The target was a DUF4336 domain-containing protein from Alphaproteobacteria. Its site was formed mostly by helices and loops, with aromatic and aliphatic side chains lying among charged ones.

Target sequence: MASEAPLLTPLAEDIWIVDGPTIDFYRIPFPTRMTVIRLANGELFLHSPINWTPELAAALEELGPIRHLVSPNWIHYAYIGDWAARYPEATSWASPGVRARAESRNVKITFDRDLAEAPAPEWAKDLDQLIVEGSKVHTEVVFFHKKSRTLVLTDLIENMHAKDLPLWVRPFAWVAGILAPHGKMPLDIWMSFTGGRDKLRNALARMLDWHPKIVVLAHGDILRENAPQRLREGFRRLKPCAHSH

The starting design was a 63-residue minibinder that could not be placed on the target with confidence: RRRGFSSESDFLLFIVVRFLFSLFLLFYKRNSDGSDESDRKFDRLLRAYFDFFDSFYFYYFYN

This is the structural model for those sequences.
């Protein structure tokens, strides 16, 4: 099954997802999803890379040269070092806080460049981006693939399929707000935005102004049908501005 | 290849602890008096939680 399964799932032209690990990892409800974008110049942009395998590498190398390895938040850096070692011509990009986290864990990852407010010239034609601020611990850079109108999130929304969880876990997952099809910001990440919710509102307004057709999440079902409304639903813990609710 | 979690039960317990501690944080904040000391205590609890949570992510992805 693993050797026969298609590795790359196309979302639209020049954008794919790679869902998480093999069957041995599938029973774990926390697989990370990688997003692959082929830029206009033919270079590959790898968002939140998963574990490198020869089969995955061969599939990617058929699409184009691997040039950008992107850690979108302080948690999603685990595999960057292995990919960077294997692809010395690739640039590794650090989100805010990820260098400090890697150092605190004695992880030997050399990030070549930092993600900024503005998209790097290397992908500005293809992607927009935004640094989502307001959290005491969780800074995430979100990306928007202009051609396909795909918003790429990591952990700001979780949308876990209930049947991937044991029955006794499901009430807890429901309270946390992470069950598909109406998953939202997980409660723990939401609490980290205490005192910074106006910045989160501004970020949401910016993401909605991109008019996404697809919203990719690192965990659970991606949002395709009625994506702008589903995105608003994902952020429904936010209240209206201070003058109303 | 190295396994992340050693057993399904340990990982499922982590999920439950994640949500129960999130509810504790919510309850703590709702009952806070809004003082600087209360806010600093909330911040310490939040950071300790995310250090613990990150340890599971690091262990899962690196080991």
């Amino acid at each position: 099954m693993a050797s026969e399964a298609p590795l790359l799932t196309p979302l639209a032209e020049d954008i794919w997802i790679v869902d998480g690990p093999t069957i041995d990892f599938y029973r774990i409800p926390f697989p990370t999803r990688m997003t692959v974008i082929r830029l206009a110049n033919g270079e590959l942009f790898l968002h939140s890379p998963i574990n490198w395998t020869p089969e995955l590498a061969a599939a990617l190398e058929e699409l184009g040269p691997i040039r950008h390895l992107v850690s979108p938040n302080w948690i999603h850096y685990a595999y960057i070092g292995d990919w960077a070692a294997r692809y010395p011509e690739a640039t590794s990009w650090a989100s805010p806080g990820v260098r400090a986290r890697a150092e605190s864990r004695n992880v030997k990852i050399t990030f070549d460049r930092d993600l900024a407010e503005a998209p790097a010239p290397e992908w500005a034609k293809d992607l927009d981006q935004l640094i989502v601020e307001g959290s005491k611990v969780h800074t995430e850079v979100v990306f928007f693939h202009k051609k396909s109108r795909t918003l790429v999130l990591t952990d700001l929304i979780e949308n876990m399929h209930a049947k991937d969880l044991p029955l006794w876990v499901r009430p807890f997952a429901w309270v946390a707000g992470i069950l598909a099809p109406h998953g939202k910001m997980p409660l723990d990440i939401w609490m980290s935005f205490t005192g910074g919710r106006d910045k989160l509102r501004n970020a949401l307004a910016r993401m909605l102004d991109w008019h996404p057709k697809i919203v990719v999440l690192a965990h659970g079902d991606i949002l395709r049908e009625n994506a702008p409304q589903r995105l608003r639903e994902g952020f429904r813990r936010l209240k209206p501005c201070a003058h109303s609710h | 290849r190295r396994r992340g979690f050693s057993s399904e039960s340990d990982f499922l317990l982590f999920i439950v602890v994640r949500f129960l501690f999130s509810l504790f944080l919510l309850f703590y904040k709702r009952n806070s008096d809004g003082s600087d000391e209360s806010d600093r205590k909330f911040d310490r609890l939040l950071r300790a939680y995310f250090d613990f949570f990150d340890s599971f992510y690091f262990y899962y992805f690196y080991n």

All structures and changes in binding described here were computational predictions, not experimental observations. Each mutant was made from, and compared with, the best design so far, termed the incumbent.

The first mutant, L26Y + D54S, was more likely to bind, by the model, and became the incumbent. The binder now had a defined position, with Tyr26 in helix 1 against target Leu187 and Met191. In helix 2, Ser54 touched target Trp74 and hydrogen-bonded to Arg101. A small neutral side chain may have suited the tryptophan's surroundings better than a carboxylate, but neither edit was tested alone.

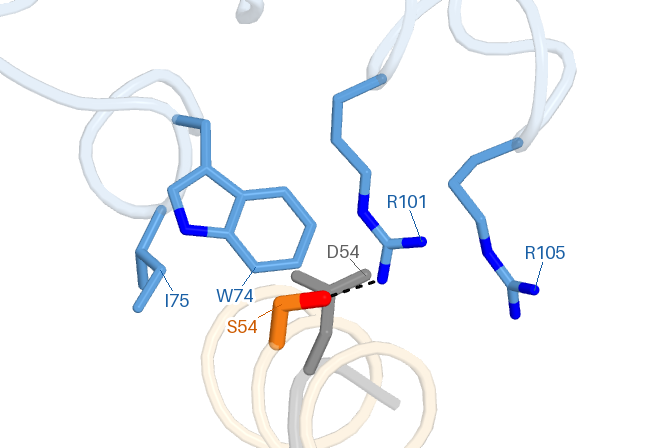
D54S beside target Trp74, Ile75, Arg101 and Arg105, with the old side chain gray, the new one orange and target residues blue. Throughout, dashed lines are the polar contacts of just the one model drawn; some don't hold up in repeat predictions, and the text doesn't count them.

S22K + S54E was predicted to be very harmful and was discarded. Binder Ser22 had nestled against target Leu187 and Asp188, hydrogen-bonding to the latter's backbone, while binder Ser54 had met Trp74 and Arg101. With both replaced, no reliable complex emerged. Long charged side chains may have crowded either close contact.

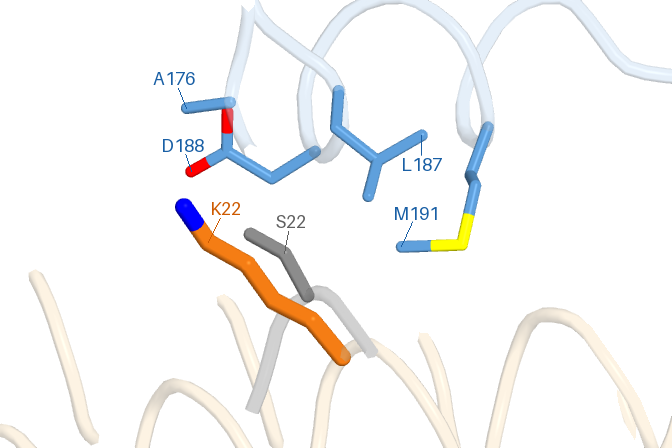
S22K near target Leu187, Asp188 and Met191.

F11V, in helix 1, was expected to make little difference, so Phe11 stayed. Valine touched target Pro29 as phenylalanine had, suggesting that this contact did not require a ring. Elsewhere, binder Phe61 lost contact with target Thr32.

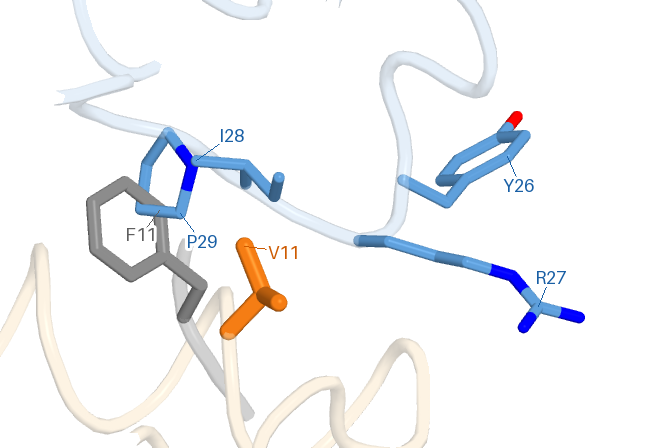
F11V beside the target stretch from Tyr26 to Pro29.

The helix 2 edit S55D was expected to help and was carried forward. Serine had hydrogen-bonded to target Arg101 and Arg105, whereas aspartate formed salt bridges with both and also lay against Arg105. Pairing a negative charge with these arginines plausibly outweighed a lost contact between binder Phe42 and target Lys136.

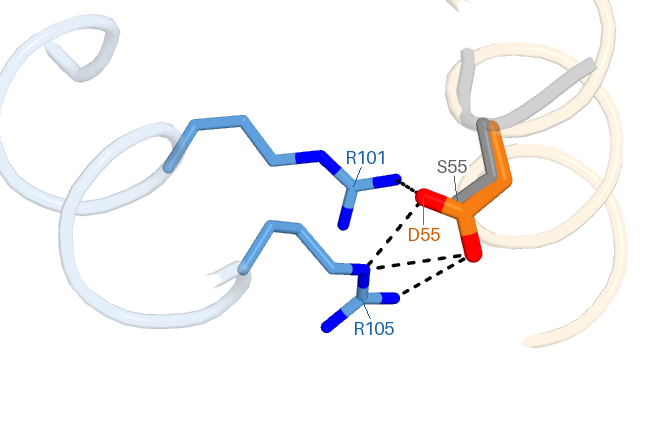
S55D with target Arg101 and Arg105.

R3P + I15L was predicted to be helpful, and both edits were kept. Arg3, in a binder loop, had been close to target Arg27, while proline made no lasting contact. In helix 1, Ile15 had grazed target Phe30 and Val169, and leucine instead grazed Phe30 and Leu165. Relief of repulsion between the arginines was a reasonable explanation, although the edits were not separated.

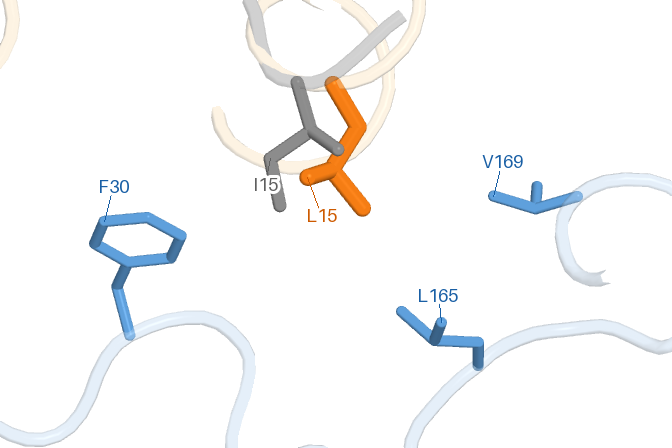
I15L among target Phe30, Leu165 and Val169.

L20I was predicted to be harmless but offered no advantage, and the incumbent stood. Either isomer rested on target Phe172 from helix 1. New contacts elsewhere, including binder Val16 with target Val169, brought no evident benefit.

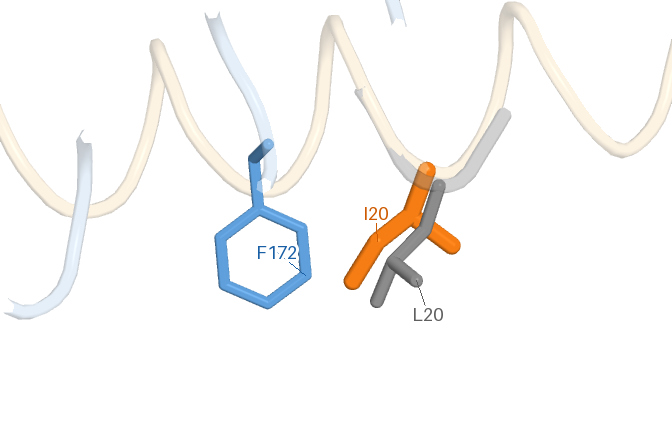
L20I next to target Phe172.

With L12N + L20I, the design became more likely to bind, by the model, and replaced the incumbent. In helix 1, Leu12 had touched only target Pro166, but asparagine also reached Trp168 and Val169. Binder Ile20 stayed on target Phe172, and binder Leu15, Val16 and Leu23 gained contacts. Because L20I alone had been neutral, the gain probably depended on Asn12, which may have let the helix settle more closely.

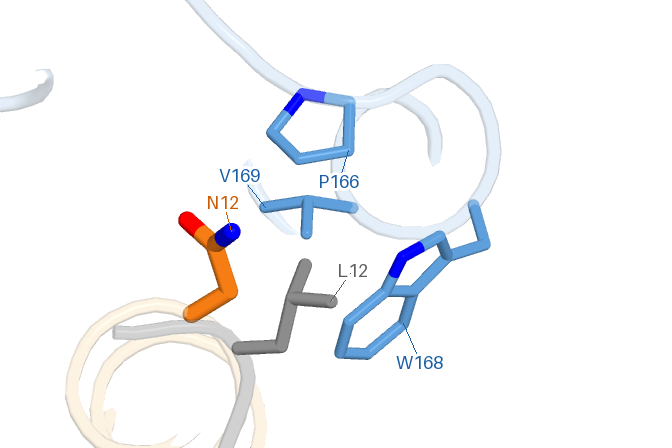
L12N with target Pro166, Trp168 and Val169.

F19G was expected to help and entered the incumbent. The helix 1 phenylalanine had contacted target Phe172, Ala173, Ala176 and Ile178, whereas glycine only brushed Phe172 and Val175. Contacts shifted along the helix: binder Phe11, Leu15 and Arg18 picked up target Met160, Leu165 and Pro186, respectively, while some others were lost. Glycine usually destabilizes helices, but removing the bulky ring may have allowed its neighbours a better fit.

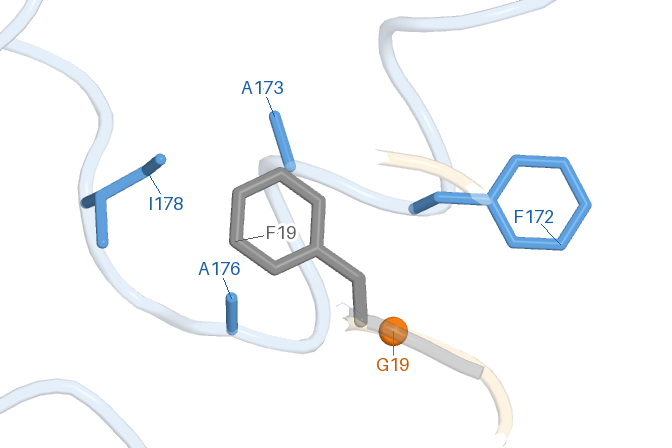
F19G facing target Phe172, Ala173, Ala176 and Ile178.

The mutant L15K + F50E was far less likely to bind, by the model, and was dropped. Binder Leu15 had lain on target Leu165 and Val169, and Phe50 in helix 2 had sat among target Trp74, Val137, Asp188, Ile189 and Ser192. The mutant could not be positioned reliably. Burying charge at either spot was probably costly, and Glu50 may also have been repelled by target Asp188.

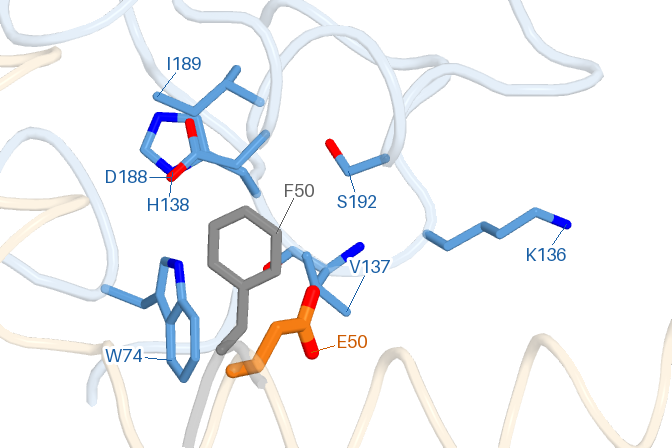
F50E, overlaid on the earlier design's pose, among target Trp74, Val137, Asp188, Ile189 and Ser192.

S22N + Y62V was expected to hurt greatly, leaving the incumbent unchanged. Binder Asn22 preserved the hydrogen bond to the backbone of target Asp188. At the end of helix 2, Tyr62 had touched target Ala78 and Tyr79, while valine touched His76 and Ala78. Binder Tyr26 and Lys29 both lost target Met191. Extra bulk at position 22, the missing ring at 62, or both may have shifted the binder.

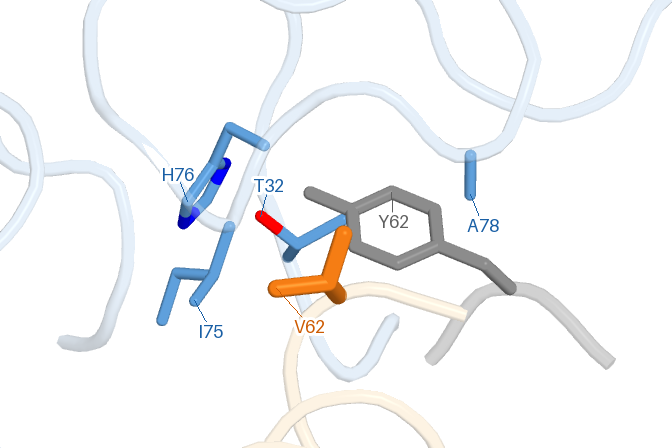
Y62V near target Thr32, His76 and Ala78, with the old binder overlaid on the new pose.

R2P + Y62E was predicted to be harmful and was not retained. Binder loop position 2 made no steady contact with either side chain. Glu62 only skimmed target Ala78 and Tyr79, and binder Tyr57 lost its hydrogen bond to target Thr32. Loss of aromatic packing seemed the likelier cause, though an effect of the proline could not be excluded.

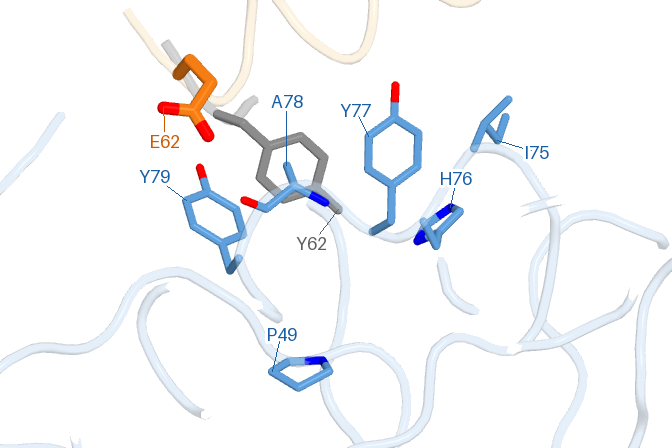
Y62E beside the target stretch from Ile75 to Tyr79.

The single edit F42N left the design far less likely to bind, by the model, and was rejected. From helix 2, phenylalanine had spanned target Lys136, Met191 and Thr194; asparagine held none of them. Binder Leu25 also lost Met191, and binder Glu8 and Phe11 lost contacts farther away. The large nonpolar ring thus appeared to help seat both helices.

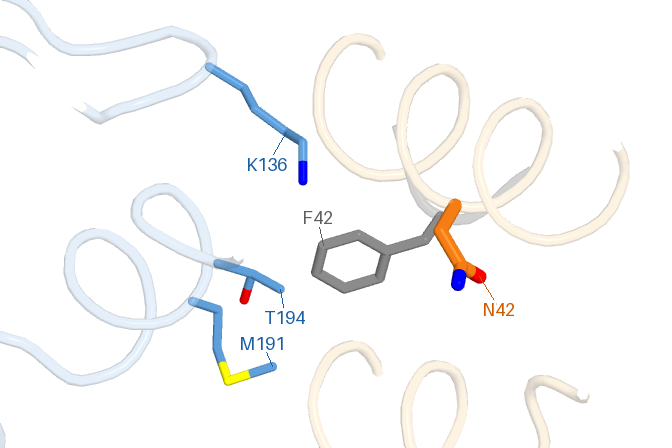
F42N with target Lys136, Met191 and Thr194.

D55E was predicted to be very harmful, so Asp55 remained. Glutamate kept the salt bridges to target Arg101 and Arg105, although binder Glu8 lost target Pro29 and binder Tyr57 lost its hydrogen bond to Thr32. The extra methylene may have nudged the binder out of position, but the local contacts did not explain so large an effect.

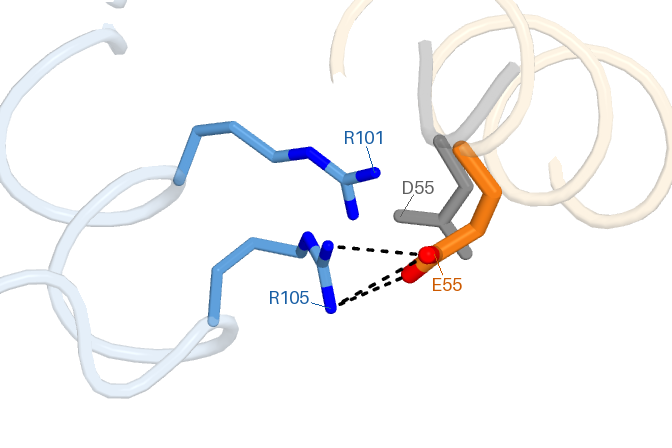
D55E with target Arg101 and Arg105.

L46S + Y49R, both in helix 2, was expected to hurt severely and was set aside. Leu46 had packed against target Lys136, Met191 and Ser192, and Tyr49 had touched and hydrogen-bonded to target Asp188. No dependable arrangement was found for the mutant. Arginine can pair with aspartate, but any such attraction apparently did not make up for the lost packing.

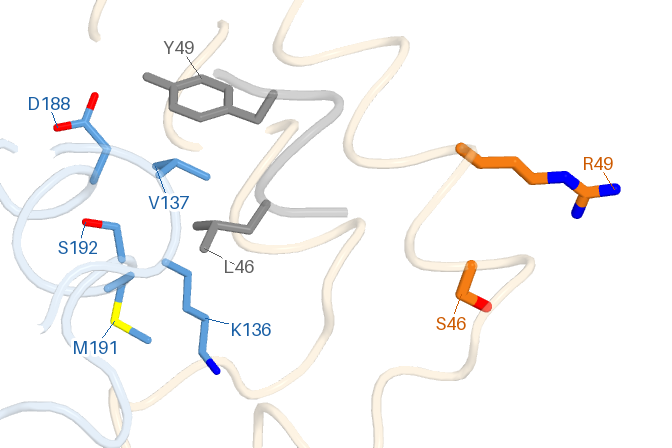
L46S + Y49R, overlaid on the earlier design's pose, near target Lys136, Asp188, Met191 and Ser192.

By the model, F11K + Y62F was much less likely to bind, and neither edit was kept. Binder Phe11 had rested on target Phe30 and Met160, whereas lysine lay against Pro29 and Leu165. Binder Phe62 retained target Ala78 and Tyr79, adding contact with Thr32 and a backbone hydrogen bond to Tyr79. This suggested that charge at position 11 was the greater problem, but the edits were not isolated, and binder Glu8, Asp51 and Phe53 also lost interactions.

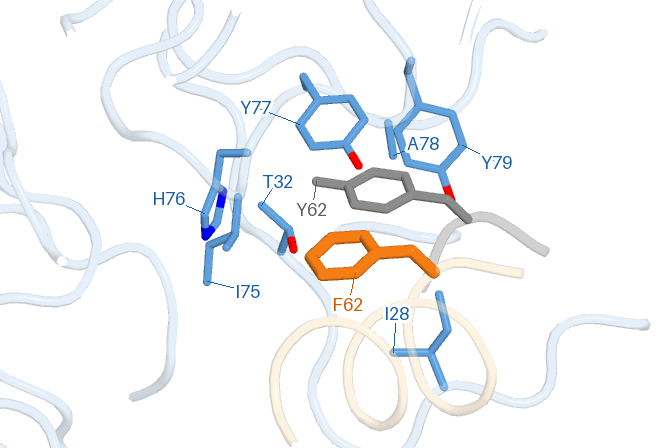
Y62F near target Thr32, Ala78 and Tyr79.

K29E, in helix 1, was expected neither to help nor to hurt and was not adopted. Both side chains lay against target Met191 and Thr194, implying that the sign of the charge mattered little beside these neutral residues.

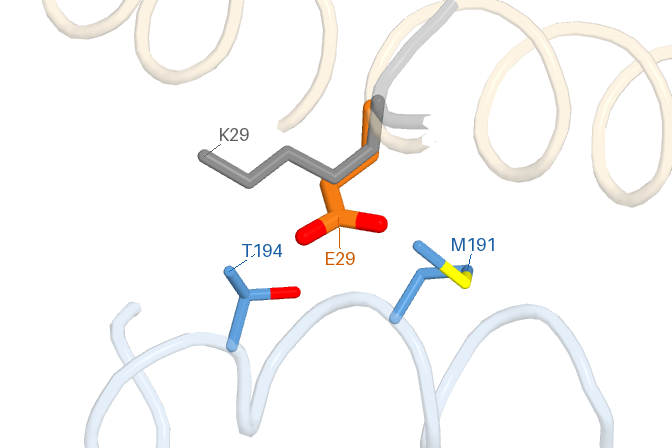
K29E with target Met191 and Thr194.

The best design overall carried R3P + L12N + I15L + F19G + L20I + L26Y + D54S + S55D. It had a confidently predicted interface and was far more likely to bind than the starting design, by the model.

Final sequence: RRPGFSSESDFNLFLVVRGIFSLFLYFYKRNSDGSDESDRKFDRLLRAYFDFFSDFYFYYFYN

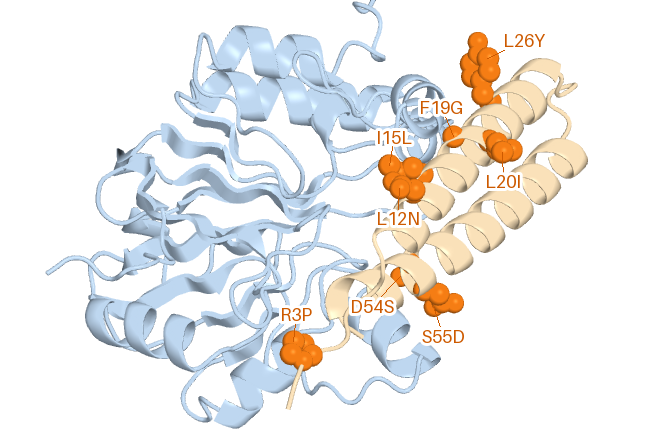
The whole final complex, with the target pale blue, the binder pale orange and side chains that differ from the start as orange spheres.

For this target, the predictions favored two helices presenting a broad nonpolar face with well-placed charges. In binder helix 2, this meant large hydrophobic side chains at Phe42 and Leu46 by target Met191 and at Phe50 by target Trp74, with Tyr49 hydrogen-bonding to target Asp188. The binder aromatics Tyr57, Phe58, Phe61 and Tyr62 covered the target stretch from Ile75 to Tyr79. Opposite target Arg101 and Arg105, aspartate was preferred at binder position 55 over serine or glutamate. Single edits supported Phe42 and Asp55 directly, while the other assignments rested on paired edits or contacts alone.

In binder helix 1, the predictions favored nonpolar residues at 11, 15 and 20, asparagine over leucine at 12, and glycine over phenylalanine at 19, with Arg18 bridging target Glu158 and Asp188. Either charge was tolerated at 29. They disfavored mutants that enlarged binder Ser22 or Ser54, put charge at 11, 15 or 50, made 42 or 46 small and polar, or replaced Tyr62.